# Reading a nanobody's interface with ribosomal protein uL24

The starting design is a nanobody that sits against strands and loops of large ribosomal subunit protein uL24 from Clostridium perfringens, using all three complementarity-determining regions (CDRs) and some framework. Every structure and verdict here comes from computation, and no affinity has been measured.

Target: MKVHVRKNDTVVVISGKDKGKTGEVLRVIPKTGKVVVKGVNLVKKHQKPNRQNMQGGIIEMEAAINSSKVMLFCEKCKKATRISHKLLEDGAKVRVCKKCGETF

Starting nanobody: QVQLQESGGGLVQPGGSLRLSCAASGLTSNIIQMSWYRQAPGKERELVATTLVGSSRAQYADSVKGRFTISRDNAKNTVSLQMNSLKPEDTAVYYCNLDKLVRRELYDYWGQGTQVTVSS

Backbone model:
């Protein structure tokens, strides 16, 4: 399935319990059409000790959400926005904010 | 679809306060963001404050941070702007703005504006 956002995009949640939250996309899961967004859909997980947390314990981690629940957030406009595409003179295709034309 | 009506503008002395209010009516489902903009004579319209629906967080222009507070009342579909410590440079027409999702398309709506004048 195609997902309209990429890793490192800033997105806003537009529906569900986390509506209104913004965050960076940590991971895209094309197979299921889901995304993992920093600070969104936090769940508690029992983590065994590892190199970065030698004691382990209960941690919060972001669980995936359906990509239909997010929109790109344009930092220039401070707005939820849709993506347009623009073909540059050298043939490169770039994503732009539909509201203001800022590249992503 | 959605009508926006601003109120609360007026004339105030420097250091004074005003509270702007914006009522949204009509088809108000799927609102995702509500904002205040302003436009001073001879200048471009600029964002003043914005809040995403469902969030307690707001964003402000640097020039108003700490002095202005945006708030939203979901039950009344109302967004307000509390403006404290007003300065002459805050003089402008203030506009309410609302972003709404209809199917997969994002639409924005604007109010008619309310004048705020900060003068001795």
């Amino acid at each position: 399935m195609k997902v309209h956002v990429r890793k490192n995009d800033t997105v806003v949640v537009i529906s569900g319990k986390d509506k209104g939250k913004t965050g960076e996309v940590l991971r895209v899961i094309p197979k299921t059409g889901k995304v993992v967004v920093k600070g969104v859909n936090l769940v508690k997980k029992h983590q065994k000790p590892n190199r970065q947390n030698m004691q382990g314990g209960i941690i919060e981690m972001e669980a995936a959400i359906n990509s239909s629940k997010v929109m790109l957030f344009c930092e220039k406009c401070k707005k939820a926005t849709r993506i347009s595409h623009k073909l540059l003179e050298d043939g490169a295709k770039v994503r732009v904010c539909k509201k203001c034309g800022e590249t992503f | 679809q959605v009508q926006l009506q601003e109120s609360g503008g007026g004339l105030v002395q420097p250091g004074g306060s005003l509270r702007l209010s914006c009522a949204a009516s009509g088809l108000t489902s799927n609102i995702i963001q509500m904002s205040w903009y302003r436009q001073a004579p001879g200048k471009e319209r600029e964002l003043v404050a914005t809040t995403l629906v469902g969030s307690s967080r707001a964003q402000y222009a640097d020039s108003v941070k700490g002095r202005f507070t945006i708030s939203r009342d979901n039950a009344k579909n109302t967004v307000s702007l509390q403006m404290n410590s007003l300065k002459p440079e805050d003089t402008a027409v203030y506009y309410c703005n609302l972003d709404k999702l209809v199917r997969r398309e994002l639409y924005d709506y604007w109010g008619q504006g309310t004048q705020v004048t900060v003068s001795s």

Residues are numbered sequentially along each chain, without an antibody numbering scheme. The binder's Gln33, Tyr37, Leu47, Gln59, Asn97 and Asp99 gather around the target's Lys78 and Lys79. Binder Leu52 rests on target Val12, Gly20 and Phe73, while CDR3 reaches target Met71, Arg82 and Lys99.

Each variant is built on and compared with the reference, the best design so far. Its swaps, all in the binder, carry forward only if it becomes the reference.

## p.Gln33Trp

What does a bulky aromatic do in place of this CDR1 amide?

Prediction: The swap destabilizes the complex. Gln33 hydrogen-bonds to the backbone of target Lys78 and Ala80. Tryptophan lies against target Val12, Ile14, Lys79 and Ala80 but makes neither bond. The pose shifts, and binder Ile31 and Ile32 lose their contacts. Packing and new bonds elsewhere apparently cannot compensate.

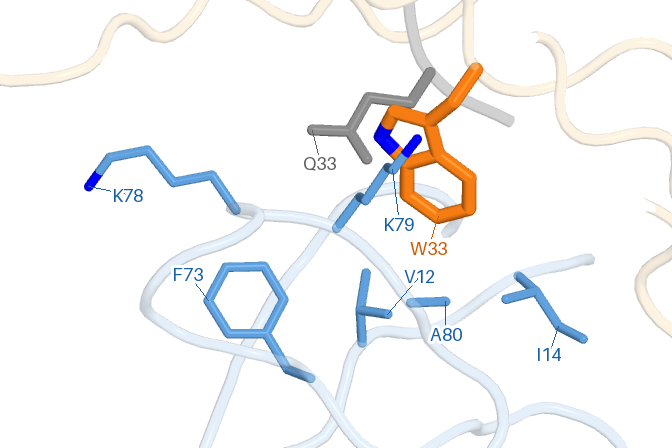
The p.Gln33Trp site with target Val12, Ile14 and Lys78 to Ala80, showing the old side chain in gray, the new in orange and the target in blue. Here and below, any dashes link polar atoms that lie close in one sampled model; a bond that most other predictions lack is treated as absent in the text.

## p.Asn97Phe + p.Arg104Trp

How do two aromatics fare in CDR3?

Prediction: They are severely damaging. Asn97 hydrogen-bonds to target Lys79, and the backbone of Arg104 to target Arg82. Phenylalanine's ring cannot replace the first bond, but the variant has no reliable pose, and neither swap can be singled out.

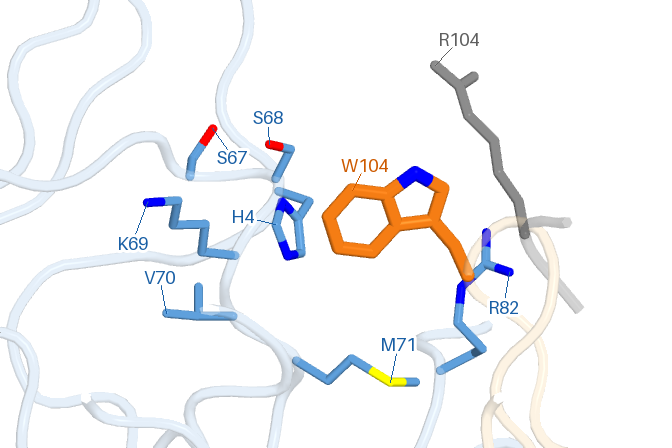
The p.Arg104Trp swap, laid onto the reference pose, near target Ser68, Met71 and Arg82.

## p.Thr50Ser + p.Val53Asn

What follows from trimming one CDR2 residue and making another polar?

Prediction: The complex is destabilized. Position 50 only grazes the target either way. Position 53 trades packing against target Lys19 for a backbone hydrogen bond to it. Despite some gains, binder Ile31 loses its bond to Lys19, Gln33 its bond to target Lys78, and Leu52 its contact with target Phe73, which may explain the decline.

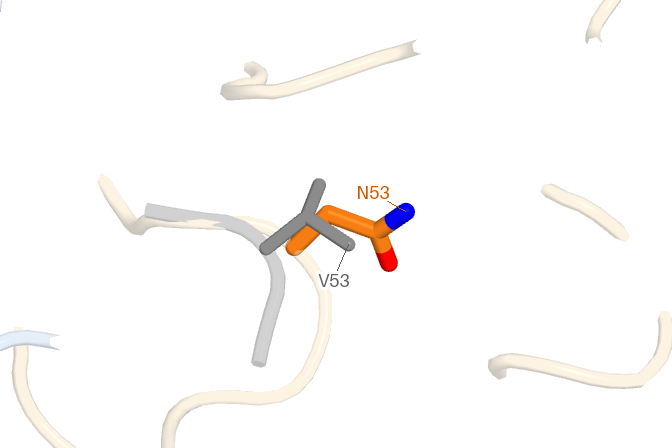
The p.Val53Asn swap, with the old binder laid onto the new pose and no target residue close enough to draw.

## p.Asn97Asp + p.Arg104Lys

Do two conservative CDR3 swaps matter?

Prediction: Together they greatly destabilize the complex. Aspartate might be expected to suit target Lys79, Asn97's partner, and lysine keeps the backbone that bonds to target Arg82. Yet no dependable pose emerges, and the old contacts do not explain why.

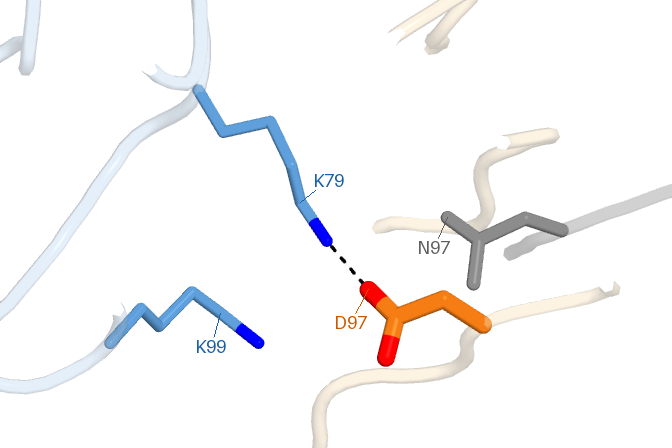
The p.Asn97Asp site beside target Lys79 and Lys99.

## p.Leu52Tyr + p.Gly54Ser

What if two CDR2 residues grow and gain hydroxyls?

Prediction: The pair is highly damaging. Leu52 fits against target Val12, Gly20 and Phe73, while Gly54 skims target Lys19 and Gly20. The model cannot place the variant with confidence. Crowding at either position is a possible cause.

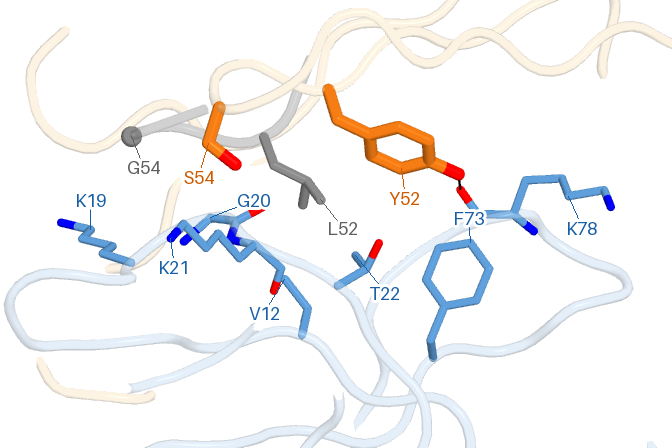
The p.Leu52Tyr + p.Gly54Ser swaps with target Val12, Lys19, Gly20 and Phe73.

## p.Leu52Trp + p.Leu106Phe

How does the interface respond when leucines in CDR2 and CDR3 become aromatic?

Prediction: It is strongly destabilized. Leu52 covers the target's Val12–Phe73 patch, and Leu106 touches target Met71. Both replacements remain hydrophobic, yet the pose becomes uncertain, suggesting that shape matters in at least one place.

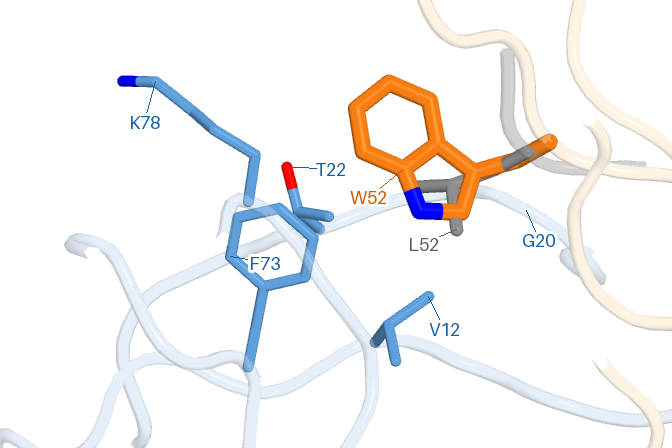
The p.Leu52Trp swap, laid onto the reference pose, with target Val12, Gly20 and Phe73.

## p.Gln59Phe + p.Glu105Asp

What about an aromatic in CDR2 alongside a shorter acid in CDR3?

Prediction: This combination stabilizes the complex and becomes the reference. Phe59 keeps glutamine's contact with target Lys78 and adds target Phe73. Where Glu105 only brushed target Arg82, Asp105 forms a salt bridge. Binder Ser55 gains a hydrogen bond to the backbone of target Gly20, though Leu106 leaves target Met71. Ring packing and charge pairing could both contribute.

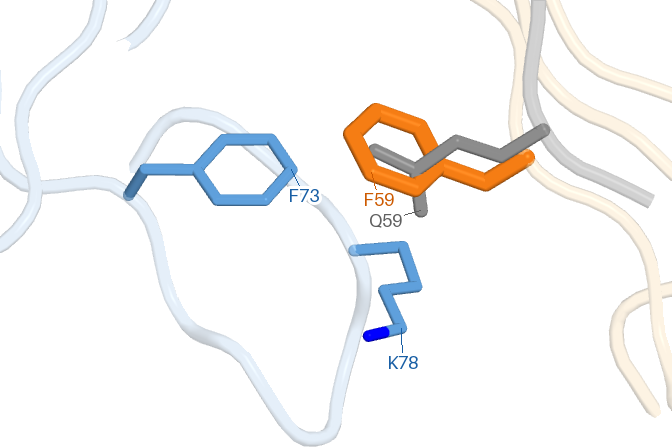
The p.Gln59Phe site with target Phe73 and Lys78.

## p.Ser35Trp + p.Asp105Ser

What comes of enlarging a CDR1 serine while removing a CDR3 charge?

Prediction: The result is very damaging, with no trustworthy pose. Ser35 sits at the fringe of target Lys79, where tryptophan may lack room. Serine at 105 cannot form the salt bridge to target Arg82. Either could be responsible.

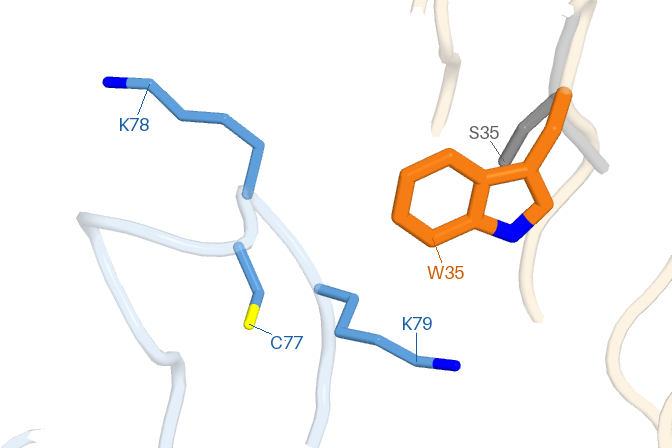
The p.Ser35Trp site near target Cys77, Lys78 and Lys79.

## p.Ile32Glu + p.Val53Thr

Can polar residues stand in for these CDR1 and CDR2 hydrophobes?

Prediction: They destabilize the complex sharply. Ile32 packs against target Ile14, whereas glutamate finds no stable partner. Thr53 gives up valine's contact with target Lys19 and merely skirts Gly20. Binder Ile31 also loses its bond to Lys19. Lost nonpolar packing is a plausible cause.

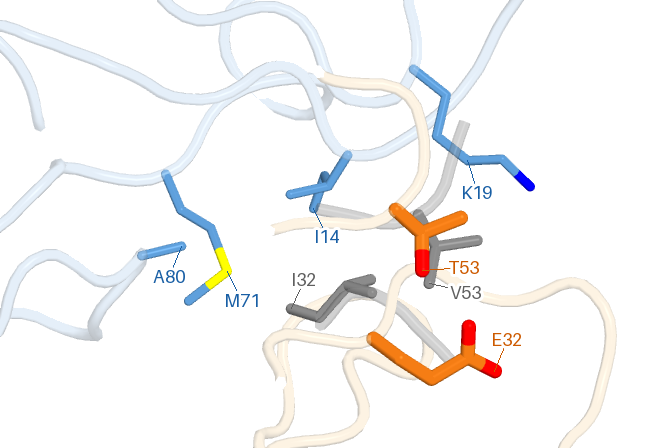
The p.Ile32Glu + p.Val53Thr swaps with target Ile14 and Lys19.

## p.Ser55Asp

How does an acid in CDR2 fare against this lysine-rich target?

Prediction: It is severely damaging. Ser55 nestles against target Gly20 and hydrogen-bonds to its backbone. Aspartate, larger and normally unable to donate a hydrogen bond, probably fits poorly there, and the model settles on no clear pose.

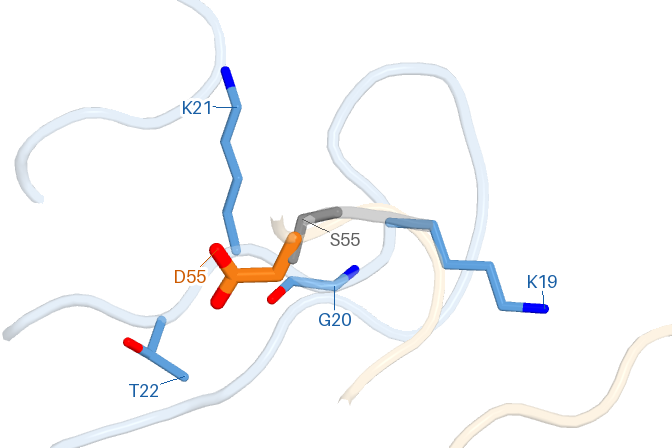
The p.Ser55Asp swap, laid onto the reference pose, beside target Lys19 to Thr22.

## p.Leu52Phe

What does phenylalanine alone do at this CDR2 position?

Prediction: It strongly destabilizes the complex. The ring keeps target Val12 and Phe73 but exchanges Gly20 for Thr22, and binder Ser55 loses its bond to Gly20. Leucine's shape seems to let the loop lie close to that glycine.

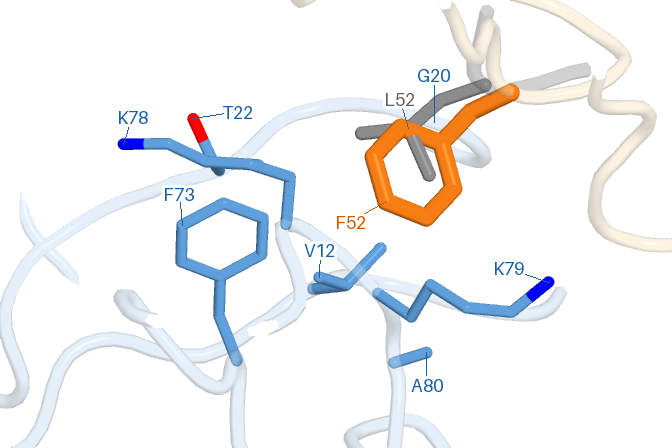
The p.Leu52Phe site with target Val12, Gly20, Thr22 and Phe73.

## p.Gln33Glu + p.Leu101Val

What happens when a CDR1 amide turns acidic and a CDR3 leucine shrinks?

Prediction: The damage is large. Glu33 keeps the backbone bond to target Ala80 but loses the one to Lys78, plausibly because it lacks glutamine's donor group. Val101 hardly reaches target Ile14, against which leucine packs. The two losses cannot be weighed separately.

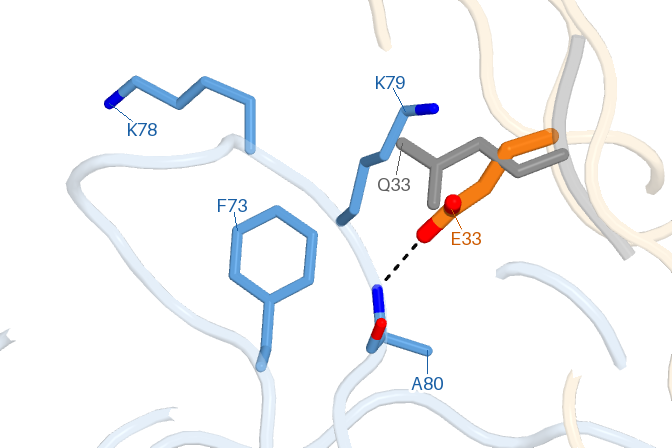
The p.Gln33Glu site with target Lys78, Lys79 and Ala80.

## p.Leu52Phe + p.Phe59Gln

What if CDR2's phenylalanine moves from position 59 to 52?

Prediction: The complex is heavily destabilized, and its pose is unresolved. Both original residues touch target Phe73. Since p.Leu52Phe is already very damaging alone, this says little about the worth of Phe59.

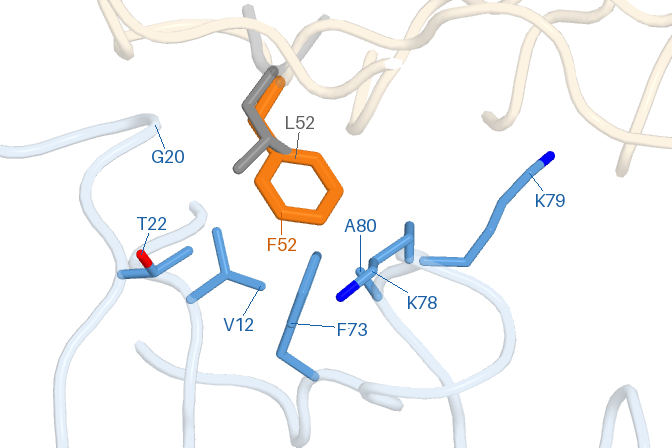
The p.Leu52Phe swap, laid onto the reference pose, near target Val12, Gly20 and Phe73.

## p.Ile31Trp

How is a larger hydrophobe received at this CDR1 position?

Prediction: It is deeply damaging, leaving no credible pose. Ile31 bonds to target Lys19 through its backbone, which tryptophan could also do. The contacts offer no explanation, though the bulk might reshape the loop.

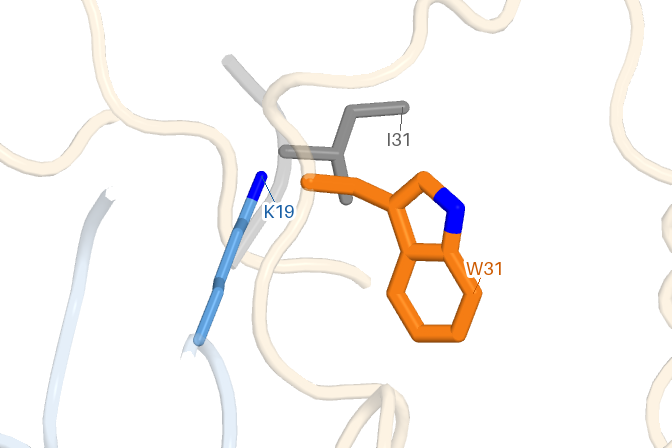
The p.Ile31Trp site beside target Lys19.

## p.Ser55Leu

What does a nonpolar side chain do in place of this CDR2 serine?

Prediction: It destabilizes the complex greatly. Leucine loses both the bond and the packing with target Gly20 and only grazes Thr22. Binder Leu52 also leaves Gly20, and Ile31 releases target Lys19. Taken with the aspartate variant, this suggests a need for a small hydrogen-bond donor.

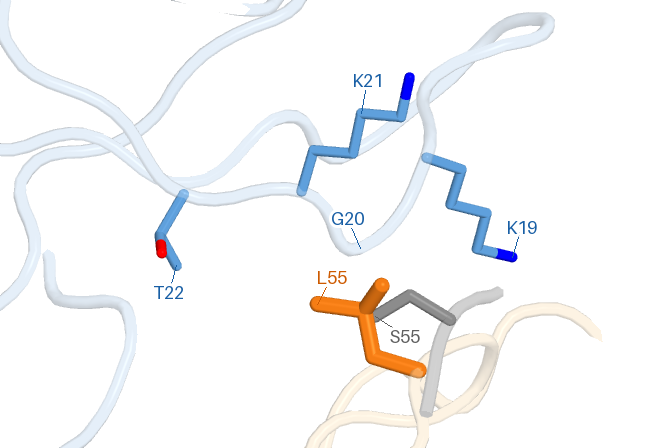
The p.Ser55Leu site with target Lys19 to Thr22.

## p.Ser35Asn + p.Leu101Arg

How do an amide in CDR1 and a positive charge in CDR3 fare?

Prediction: They are badly damaging, and the binder cannot be placed reliably. Asparagine adds bulk near target Lys79, while arginine puts charge where leucine meets the nonpolar target Ile14. Either mismatch might account for it.

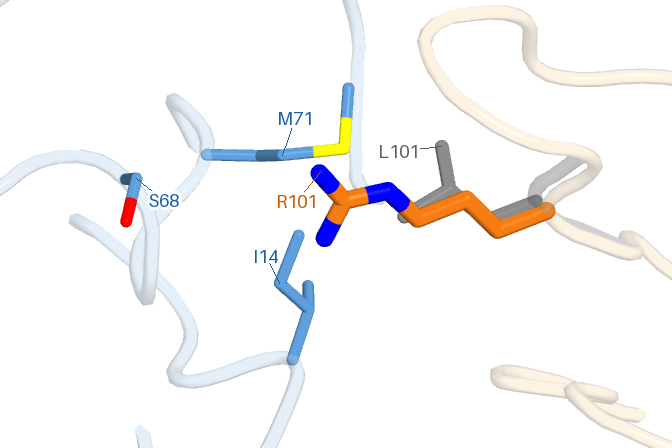
The p.Leu101Arg site with target Ile14, Ser68 and Met71.

## p.Leu52Val + p.Gly54Asp

What about a smaller hydrophobe and a nearby acid in CDR2?

Prediction: Stability falls steeply. Val52 retains target Gly20 but loses Val12 and Phe73. Asp54 forms no salt bridge with target Lys19, and binder Ile31 loses its bond there. Valine may be too short, although the aspartate could share responsibility.

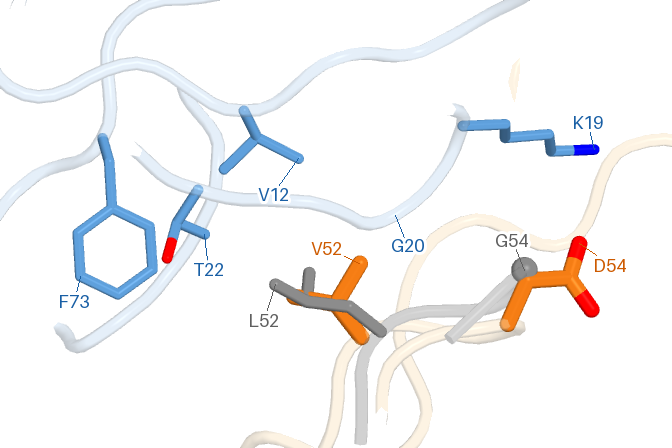
The p.Leu52Val + p.Gly54Asp swaps with target Val12, Lys19, Gly20 and Phe73.

## p.Arg104Gly

What follows from removing this CDR3 side chain altogether?

Prediction: The swap is advantageous, and the variant becomes the reference. The backbone bond to target Arg82 survives, and binder Leu106 regains target Met71, as it also does in some poorer variants. Glycine may relieve repulsion near Arg82 or let the loop settle. The earlier tryptophan and lysine came with swaps at 97, so they cannot decide this.

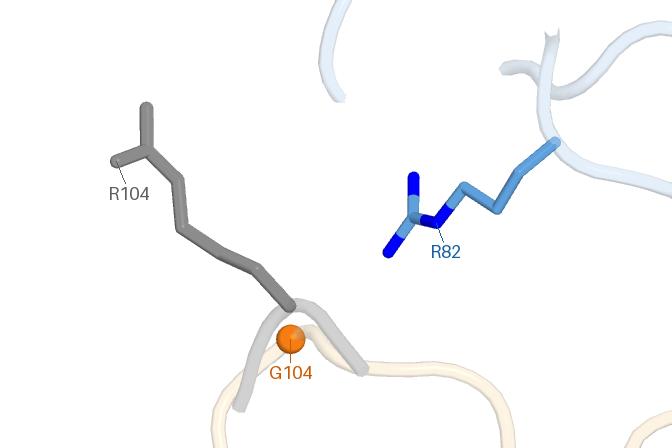
The p.Arg104Gly site beside target Arg82.

## p.Gln33Phe + p.Val53Glu

How does a CDR1 aromatic combine with a CDR2 acid?

Prediction: The pair is severely destabilizing, with no convincing pose. Phenylalanine cannot make Gln33's bonds to the backbone of target Lys78 and Ala80. Glutamate replaces the valine resting on target Lys19, and any attraction to that lysine is apparently insufficient.

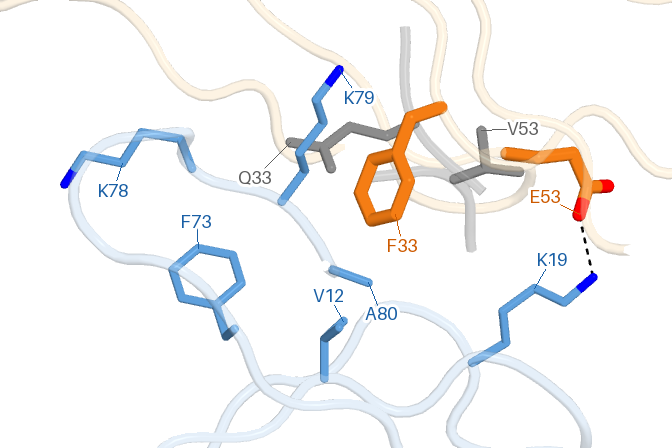
The p.Gln33Phe + p.Val53Glu swaps with target Lys19, Lys78, Lys79 and Ala80.

## The final design and what uL24 asks of a binder

The best design carries p.Gln59Phe + p.Arg104Gly + p.Glu105Asp. It is predicted to form a much more stable complex than the start, with moderate confidence in its interface.

Final nanobody: QVQLQESGGGLVQPGGSLRLSCAASGLTSNIIQMSWYRQAPGKERELVATTLVGSSRAFYADSVKGRFTISRDNAKNTVSLQMNSLKPEDTAVYYCNLDKLVRGDLYDYWGQGTQVTVSS

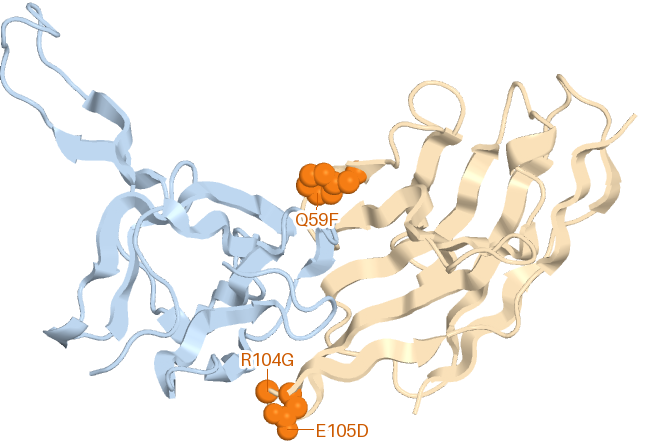
The final complex, with the target in pale blue, the binder in pale orange and the changed side chains as orange spheres.

The predictions favor close fit and bonds to the target's backbone. Single swaps give the clearest evidence: the binder wants glutamine at 33 for target Lys78 and Ala80, leucine at 52 for Val12, Gly20 and Phe73, and serine at 55 for Gly20. Isoleucine beats tryptophan at 31, and glycine beats arginine at 104, both positions that bond through their backbone.

Paired swaps lend weaker support to aliphatic residues at 32 and 101 against target Ile14, valine at 53 against Lys19, and asparagine at 97 beside Lys79. Phe59 and Asp105 are favored together, though Asp105's salt bridge is not among the final model's main contacts. Binder Tyr37 and Asp99, never varied, also engage target Lys79.

The predictions argue against extra bulk at 31, 33, 52 and 55, and against adding acids simply because the target is rich in lysine.